# Side-chain substitutions in a minibinder for UreF

The target is the urease accessory protein UreF from Bacillales.

Target sequence: MIDHTHLRLFQFCDSQFPTGAFSHSFGLETYIQRNIIHDDHTFIAWLKMFLQEQLTYSDGLAMRLVYDALENDDTQKVLHIDKLMFMQNLPKETRVGAKQMGTRMVKLALELYNSPWIAWYHQQMQDKKAKLNPAICFTMLGHHLGVDIETIIDYYLYQNVSSLTQNAVRAIP

Starting binder sequence: MSEEQKELAEQYFEEYEELLKELKKKDPEQAKKYRRLANIIKRLKEEGDYRLAIIIAAVLIDQVEDILNQ

Computed backbone of the complex, before any changes:
Amino acid sequence: MIDHTHLRLFQFCDSQFPTGAFSHSFGLETYIQRNIIHDDHTFIAWLKMFLQEQLTYSDGLAMRLVYDALENDDTQKVLHIDKLMFMQNLPKETRVGAKQMGTRMVKLALELYNSPWIAWYHQQMQDKKAKLNPAICFTMLGHHLGVDIETIIDYYLYQNVSSLTQNAVRAIP
Amino acid sequence: MSEEQKELAEQYFEEYEELLKELKKKDPEQAKKYRRLANIIKRLKEEGDYRLAIIIAAVLIDQVEDILNQ
Repeated sequence: MIDHTHLRLFQFCDSQFPTGAFSHSFGLETYIQRNIIHDDHTFIAWLKMFLQEQLTYSDGLAMRLVYDALENDDTQKVLHIDKLMFMQNLPKETRVGAKQMGTRMVKLALELYNSPWIAWYHQQMQDKKAKLNPAICFTMLGHHLGVDIETIIDYYLYQNVSSLTQNAVRAIP
Repeated sequence: MSEEQKELAEQYFEEYEELLKELKKKDPEQAKKYRRLANIIKRLKEEGDYRLAIIIAAVLIDQVEDILNQ
């Protein structure tokens, strides 16, 4: 049974003014262009590794750490995680894509919800203290709505898979 | 724990397979593409990664249902 709180998180993702942004920061288009991803087998291998890395060692880990920081009102830790996630995106195109997604998510979340954490995070970006990361923003939104962290991560991955599979259906013969 | 996720992954995969049969009747070219994506669900189930298998199956079910309802 879908809780009303989870419905709001689904509605945020379904209203998706973050159109296409989830696919931009993951390098899929580059791997297709370089013929590294060119059939079902290579796409399946890539997607599996990508999702396992996101869940365990990148966005998923960062989201768990942010959620704990929110529980403890630890603003310094949130800013530290924001910086680490930005630095992990060494290619300039990936960093720009992630910032664009984070900015769109923050603006949409502020229009739909009065989250003090998201308002604070947006102000840190304006003060040049944060880069805005979409995974961090999504964690703050789910936390504001009272959603548990593993459910927040599951839905974040759901949105990423939705975007990536739609791209694969269109781009890979 | 793990057994519950395994059962759910099997249920979602069976649901996806049934939807692919309906998709084939309506749009055979899309059905070919979505049939190929079924392999990622199979691979994740074989590796015991039922959490990701469930997520991917749920996404693909939703996408096929959207096509069928057009």

All structures and binding effects described here are computed, and none has been measured.

## Candidate 1

The starting binder, serving as the baseline, receives three substitutions: glutamate 47 to serine, valine 59 to serine and aspartate 62 to glutamate. Glu47 forms a salt bridge with target Lys48, Val59 packs against target Tyr158, Val161 and Ser162, and Asp62 grazes Tyr158.

Computed binding goes down sharply. Despite new hydrogen bonds, the salt bridge and Val161 contact disappear, and Glu62 approaches target Asp14, which probably repels it.

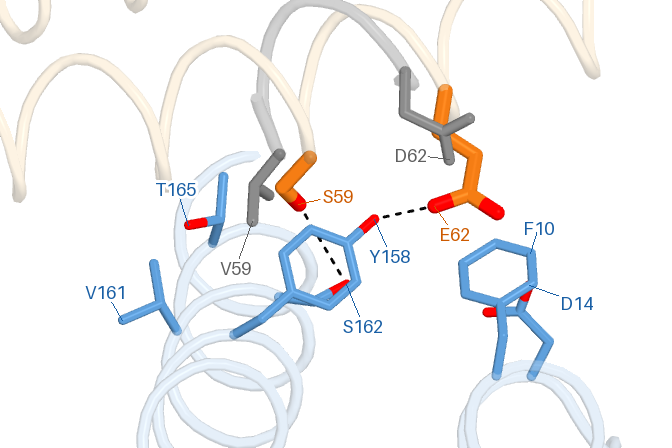
Valine 59 to serine and aspartate 62 to glutamate near target Asp14, Tyr158 and Ser162, with old side chains gray, new ones orange and target residues blue. Only one of the repeated predictions is pictured each time, with dashes for its possible hydrogen bonds; the text counts only contacts that most of the models share.

## Candidate 2

The substitutions are glutamate 47 to glutamine, aspartate 49 to threonine and leucine 52 to valine. Glu47 pairs with target Lys48, Asp49 hydrogen-bonds to target Gln52, and Leu52 rests on target Leu51 and Gln52.

The set is expected to reduce affinity greatly. No reliable complex emerges, so the cause is uncertain.

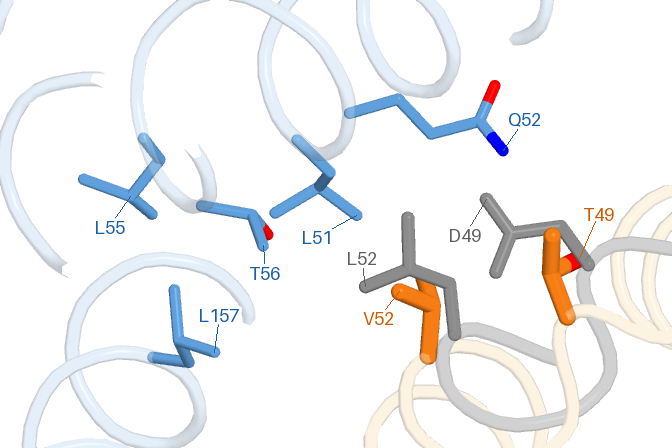
Leucine 52 to valine and aspartate 49 to threonine beside target Leu51 and Gln52.

## Candidate 3

This candidate changes asparagine 39 to methionine, isoleucine 55 to valine and glutamine 63 to serine. On the target, Asn39 brushes Ile44, Ile55 contacts Asp154, Leu157 and Tyr158, and Gln63 hydrogen-bonds to Thr165 and the Ser162 backbone.

Computed binding goes down. Val55 loses Asp154, while Met39 and Ser63 make no lasting contact. Valine and serine are probably too short here.

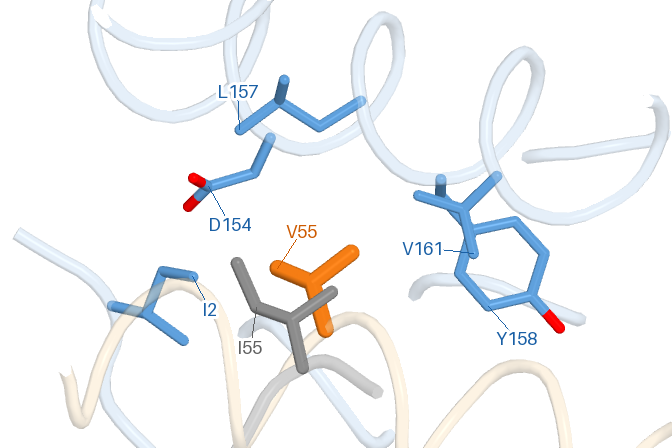
Isoleucine 55 to valine near target Asp154, Leu157 and Tyr158.

## Candidate 4

Here the substitutions are leucine 37 to phenylalanine, leucine 60 to tyrosine and glutamine 63 to glutamate. Leu37 touches target Phe43, while Leu60 and Gln63 meet target Thr165.

Predicted affinity falls steeply, and the binder finds no dependable placement. The rings may crowd the interface, and glutamate lacks glutamine's hydrogen-bond donor.

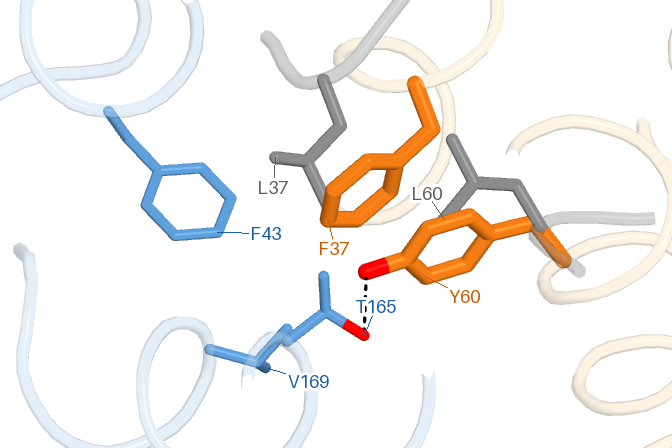
Leucine 60 to tyrosine and leucine 37 to phenylalanine near target Phe43 and Thr165.

## Candidate 5

The binder changes lysine 33 to alanine, glutamate 47 to leucine and isoleucine 56 to alanine. The original residues contact target Val169, Lys48, and Leu51 with Val161, respectively.

A large reduction in affinity is expected. Leu47 lies against Lys48 but cannot pair with its charge, and both alanines make only glancing contact, probably leaving hydrophobic surface poorly covered.

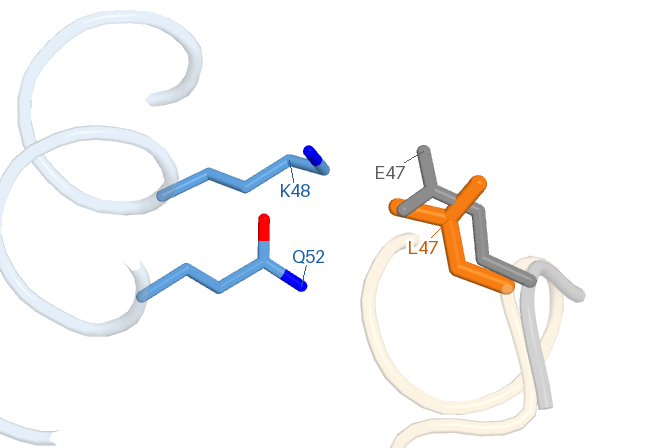
Glutamate 47 to leucine beside target Lys48 and Gln52.

## Candidate 6

Arginine 36 to tyrosine accompanies isoleucine 55 to valine and glutamine 63 to methionine. Arg36 forms a salt bridge with target Asp40 and a hydrogen bond to the Pro173 backbone. Ile55 sits by target Leu157, and Gln63 bonds to target Ser162 and Thr165.

These substitutions are expected to reduce affinity. The binder shifts, placing Val55 on target Tyr158 and Val161, and Met63 on target Gln166 and Val169. Losing the polar anchors at 36 and 63 may permit the movement.

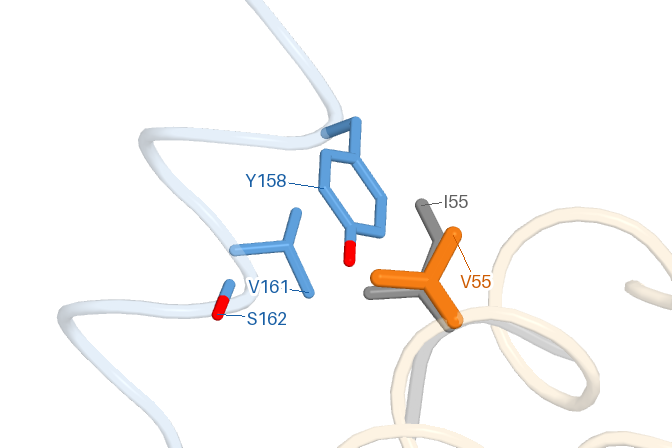
Isoleucine 55 to valine near target Tyr158 and Val161, with the old binder superimposed on the new pose.

## Candidate 7

The substitutions are glutamine 5 to lysine, alanine 58 to isoleucine and valine 59 to alanine. Gln5 has no persistent partner. Ala58 and Val59 share target Tyr158, and Val59 also meets Val161 and Ser162.

Computed binding goes up, and this becomes the baseline. Ile58 reaches target Leu7, Ala59 keeps Tyr158, and binder Asp62 now hydrogen-bonds to that tyrosine. Moving hydrophobic bulk from 59 to 58 may improve the fit, although neither substitution is tested alone.

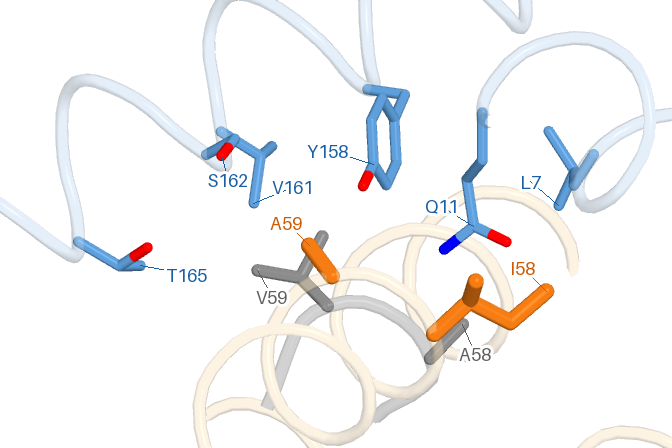
Valine 59 to alanine and alanine 58 to isoleucine near target Leu7 and Tyr158.

## Candidate 8

This candidate combines glutamate 15 to glutamine, alanine 59 to tryptophan and isoleucine 61 to tyrosine. Glu15 forms a salt bridge with target Arg8, which Ile61 grazes, and Ala59 faces target Tyr158.

Computed binding drops heavily, leaving no trustworthy structure. Tryptophan may not fit where alanine sits, and the lost charge could contribute.

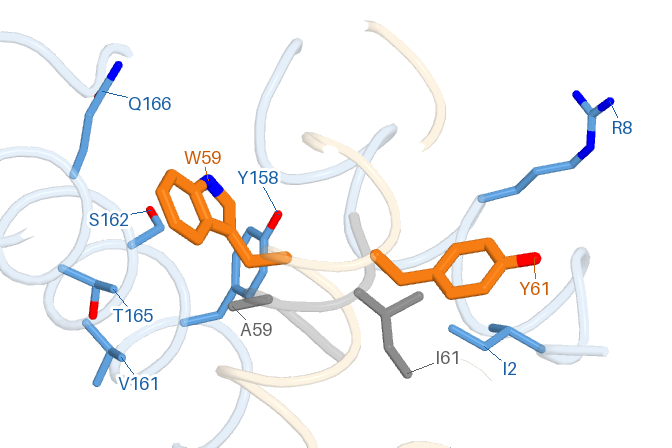
Alanine 59 to tryptophan and isoleucine 61 to tyrosine near target Arg8 and Tyr158.

## Candidate 9

The substitutions are isoleucine 40 to leucine, arginine 43 to serine and isoleucine 56 to valine. On the target, Ile40 contacts Ile44 and Lys48, Arg43 meets His41 and Ile44, and Ile56 touches Leu51 and Val161.

The combination is expected to enhance affinity and becomes the baseline. Leu40 adds target Leu47, Ser43 hydrogen-bonds to Lys48, and Val56 retains Val161. Leucine's different branching may suit this hydrophobic patch, but the individual contributions are unresolved.

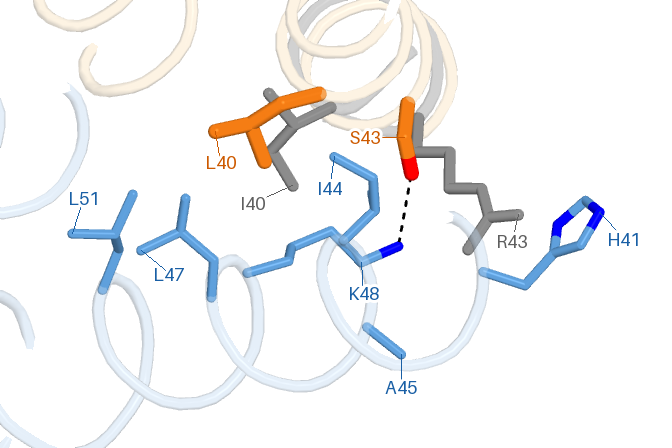
Isoleucine 40 to leucine and arginine 43 to serine near target Ile44, Leu47 and Lys48.

## Candidate 10

The binder changes glutamate 4 to leucine, leucine 37 to tyrosine and arginine 51 to asparagine. Glu4 brushes target Met1, and Leu37 lightly touches the surface around target Phe43. Arg51 forms salt bridges with target Glu150 and Asp154.

Expected affinity is much lower, with no convincing complex. Neutral asparagine cannot replace those salt bridges, and a ring at 37 may again be too bulky.

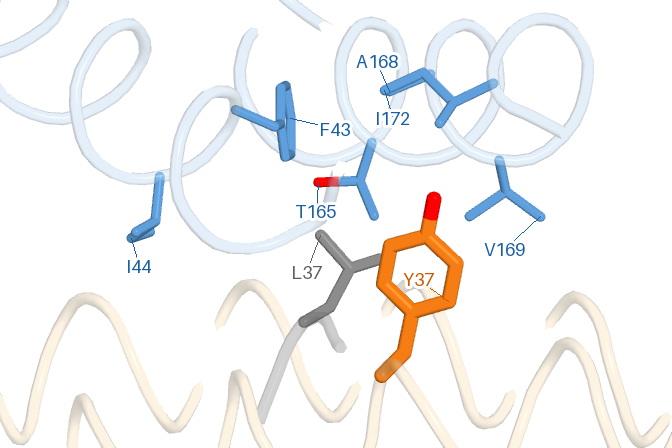
Leucine 37 to tyrosine near target Phe43, Ile44 and Val169.

## Candidate 11

Tyrosine 34 to leucine joins leucine 52 to glycine and isoleucine 55 to tryptophan. The old side chains lie against target Val169, Leu51 and Leu157, respectively.

Computed binding goes down markedly, and the binder's position is unresolved. Glycine removes packing and may weaken the helix, while tryptophan may overfill its site.

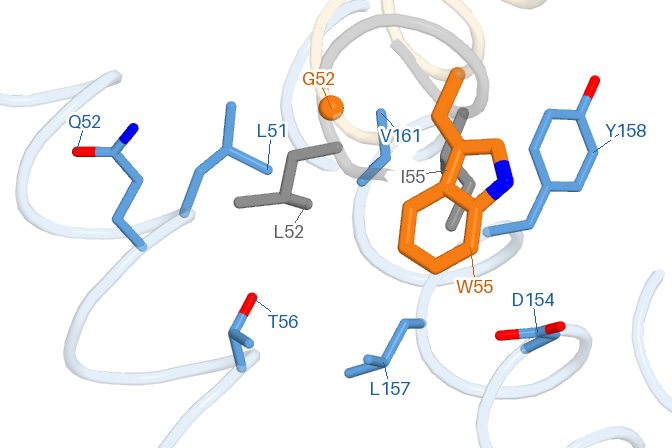
Isoleucine 55 to tryptophan and leucine 52 to glycine near target Leu51, Leu157 and Tyr158.

## Candidate 12

The substitutions are glutamine 11 to alanine, glutamine 30 to isoleucine and leucine 44 to phenylalanine. Gln11 has no regular contact, Gln30 skims target Val169, and Leu44 lies on target Lys48 and Gln52.

Computed binding is essentially unchanged, so the baseline stays. Ile30 settles against Val169 and Phe44 adds target Leu51. The contacts do not explain why this extra packing brings no gain.

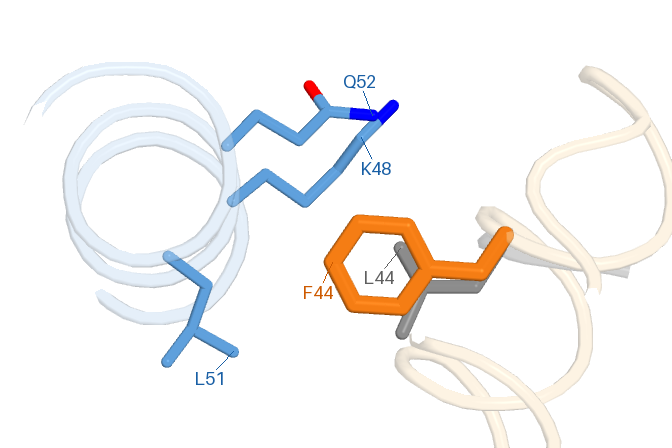
Leucine 44 to phenylalanine beside target Lys48, Leu51 and Gln52.

## Candidate 13

This candidate changes lysine 33 to valine, leucine 52 to histidine and aspartate 62 to isoleucine. On the target, Lys33 touches Val169, Leu52 covers Leu51 and Gln52, and Asp62 hydrogen-bonds to Tyr158.

Reduced affinity is expected. Val33 keeps Val169 and His52 gains a hydrogen bond to target Thr56, but Ile62 merely leans on Tyr158. Losing that hydrogen bond and placing a polar ring against Leu51 may outweigh the gain.

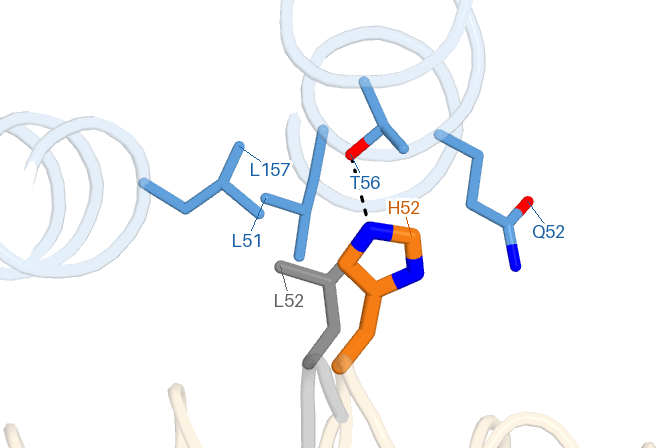
Leucine 52 to histidine near target Leu51, Gln52 and Thr56.

## Candidate 14

The substitutions are glutamate 4 to isoleucine, leucine 44 to glutamate and glutamine 63 to aspartate. Glu4 grazes target Met1, Leu44 contacts target Lys48 and Gln52, and Gln63 engages target Ser162, Thr165 and Gln166.

Computed binding goes down substantially. Glu44 hydrogen-bonds to Gln52 but gives up leucine's packing. Asp63 bonds to Gln166 while losing Ser162 and Thr165, probably because it is shorter and lacks a donor.

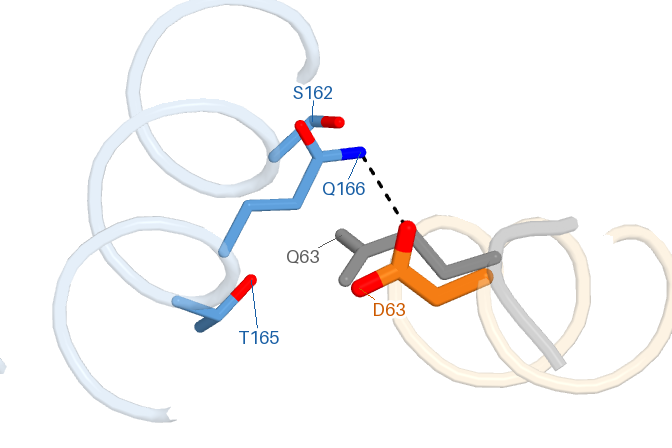
Glutamine 63 to aspartate near target Ser162, Thr165 and Gln166.

## Candidate 15

The binder's first helix receives glutamate 7 to arginine, glutamine 11 to alanine and glutamate 22 to lysine. None of the original residues touches the target consistently.

Expected affinity stays about level, and the baseline is retained. The replacements also lack steady partners, which probably explains why even charge reversals matter little.

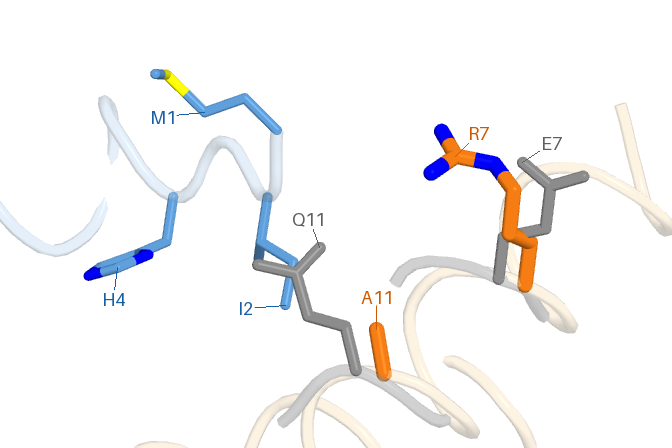
Glutamine 11 to alanine and glutamate 7 to arginine, with target Met1, Ile2 and His4.

## Candidate 16

Here the substitutions are tyrosine 12 to lysine, leucine 52 to arginine and isoleucine 55 to phenylalanine. On the target, Tyr12 meets His4, Leu52 meets Leu51 and Gln52, and Ile55 meets Asp154, Leu157 and Tyr158.

The set is expected to reduce affinity severely. Arg52 reaches target Thr56 and Phe55 adds target Val161, but Lys12 loses His4, and binder Arg51 separates from target Glu150. Its larger neighbors may displace it.

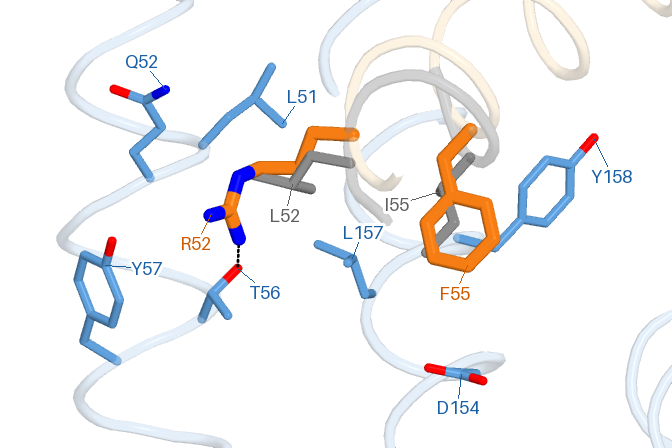
Isoleucine 55 to phenylalanine and leucine 52 to arginine near target Leu51, Thr56 and Tyr158.

## Candidate 17

This candidate combines lysine 33 to threonine, isoleucine 55 to lysine and glutamine 63 to arginine. Lys33 rests on target Val169, Ile55 on target Leu157 and Tyr158, and Gln63 bonds to target Ser162 and Thr165.

Computed binding goes far down, and no credible arrangement is found. Burying a charge at 55 is a plausible cause.

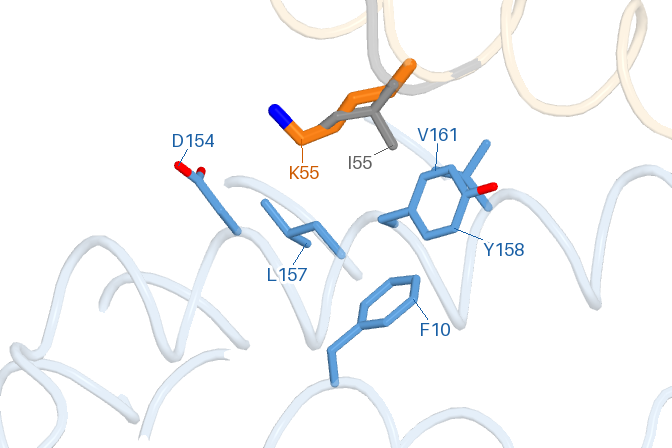
Isoleucine 55 to lysine near target Asp154, Leu157 and Tyr158.

## The resulting design

Candidate 9 is the best design overall, with a confidently modelled interface and higher expected affinity than the start. It carries Lys5, Ile58 and Ala59 from candidate 7, together with Leu40, Ser43 and Val56.

Final binder sequence: MSEEKKELAEQYFEEYEELLKELKKKDPEQAKKYRRLANLIKSLKEEGDYRLAIIVAIALIDQVEDILNQ

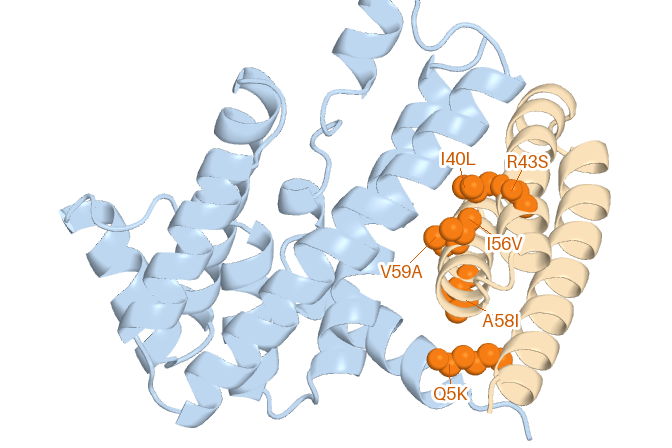
The final complex, with the target pale blue, the binder pale orange and side chains that differ from the start as orange spheres.

## What the predictions favor

The binder's second and third helices carry most of the interface. Because substitutions come in groups, the preferences at individual positions are inferences.

The predictions favor medium-sized aliphatic side chains over the target's hydrophobic surface: Leu40 against Ile44 and Leu47, Leu52 against Leu51, Ile55 against Leu157 and Tyr158, and Val56 against Val161. Binder Ile58 and the small Ala59 both contact target Tyr158 in the final model.

Around this core, they favor matched polar partners. Binder Arg36 pairs with target Asp40, Glu47 with target Lys48, and Arg51 with target Glu150 and Asp154. Binder Ser43 hydrogen-bonds to target Lys48, Asp62 to target Tyr158, and Gln63 to target Ser162 and Thr165.

Every candidate replacing binder Glu47, Leu52, Ile55 or Gln63 lowers computed binding. The predictions also discourage removing salt bridges and placing aromatic rings at binder positions 37, 55 or 59, although position 44 appears to tolerate one.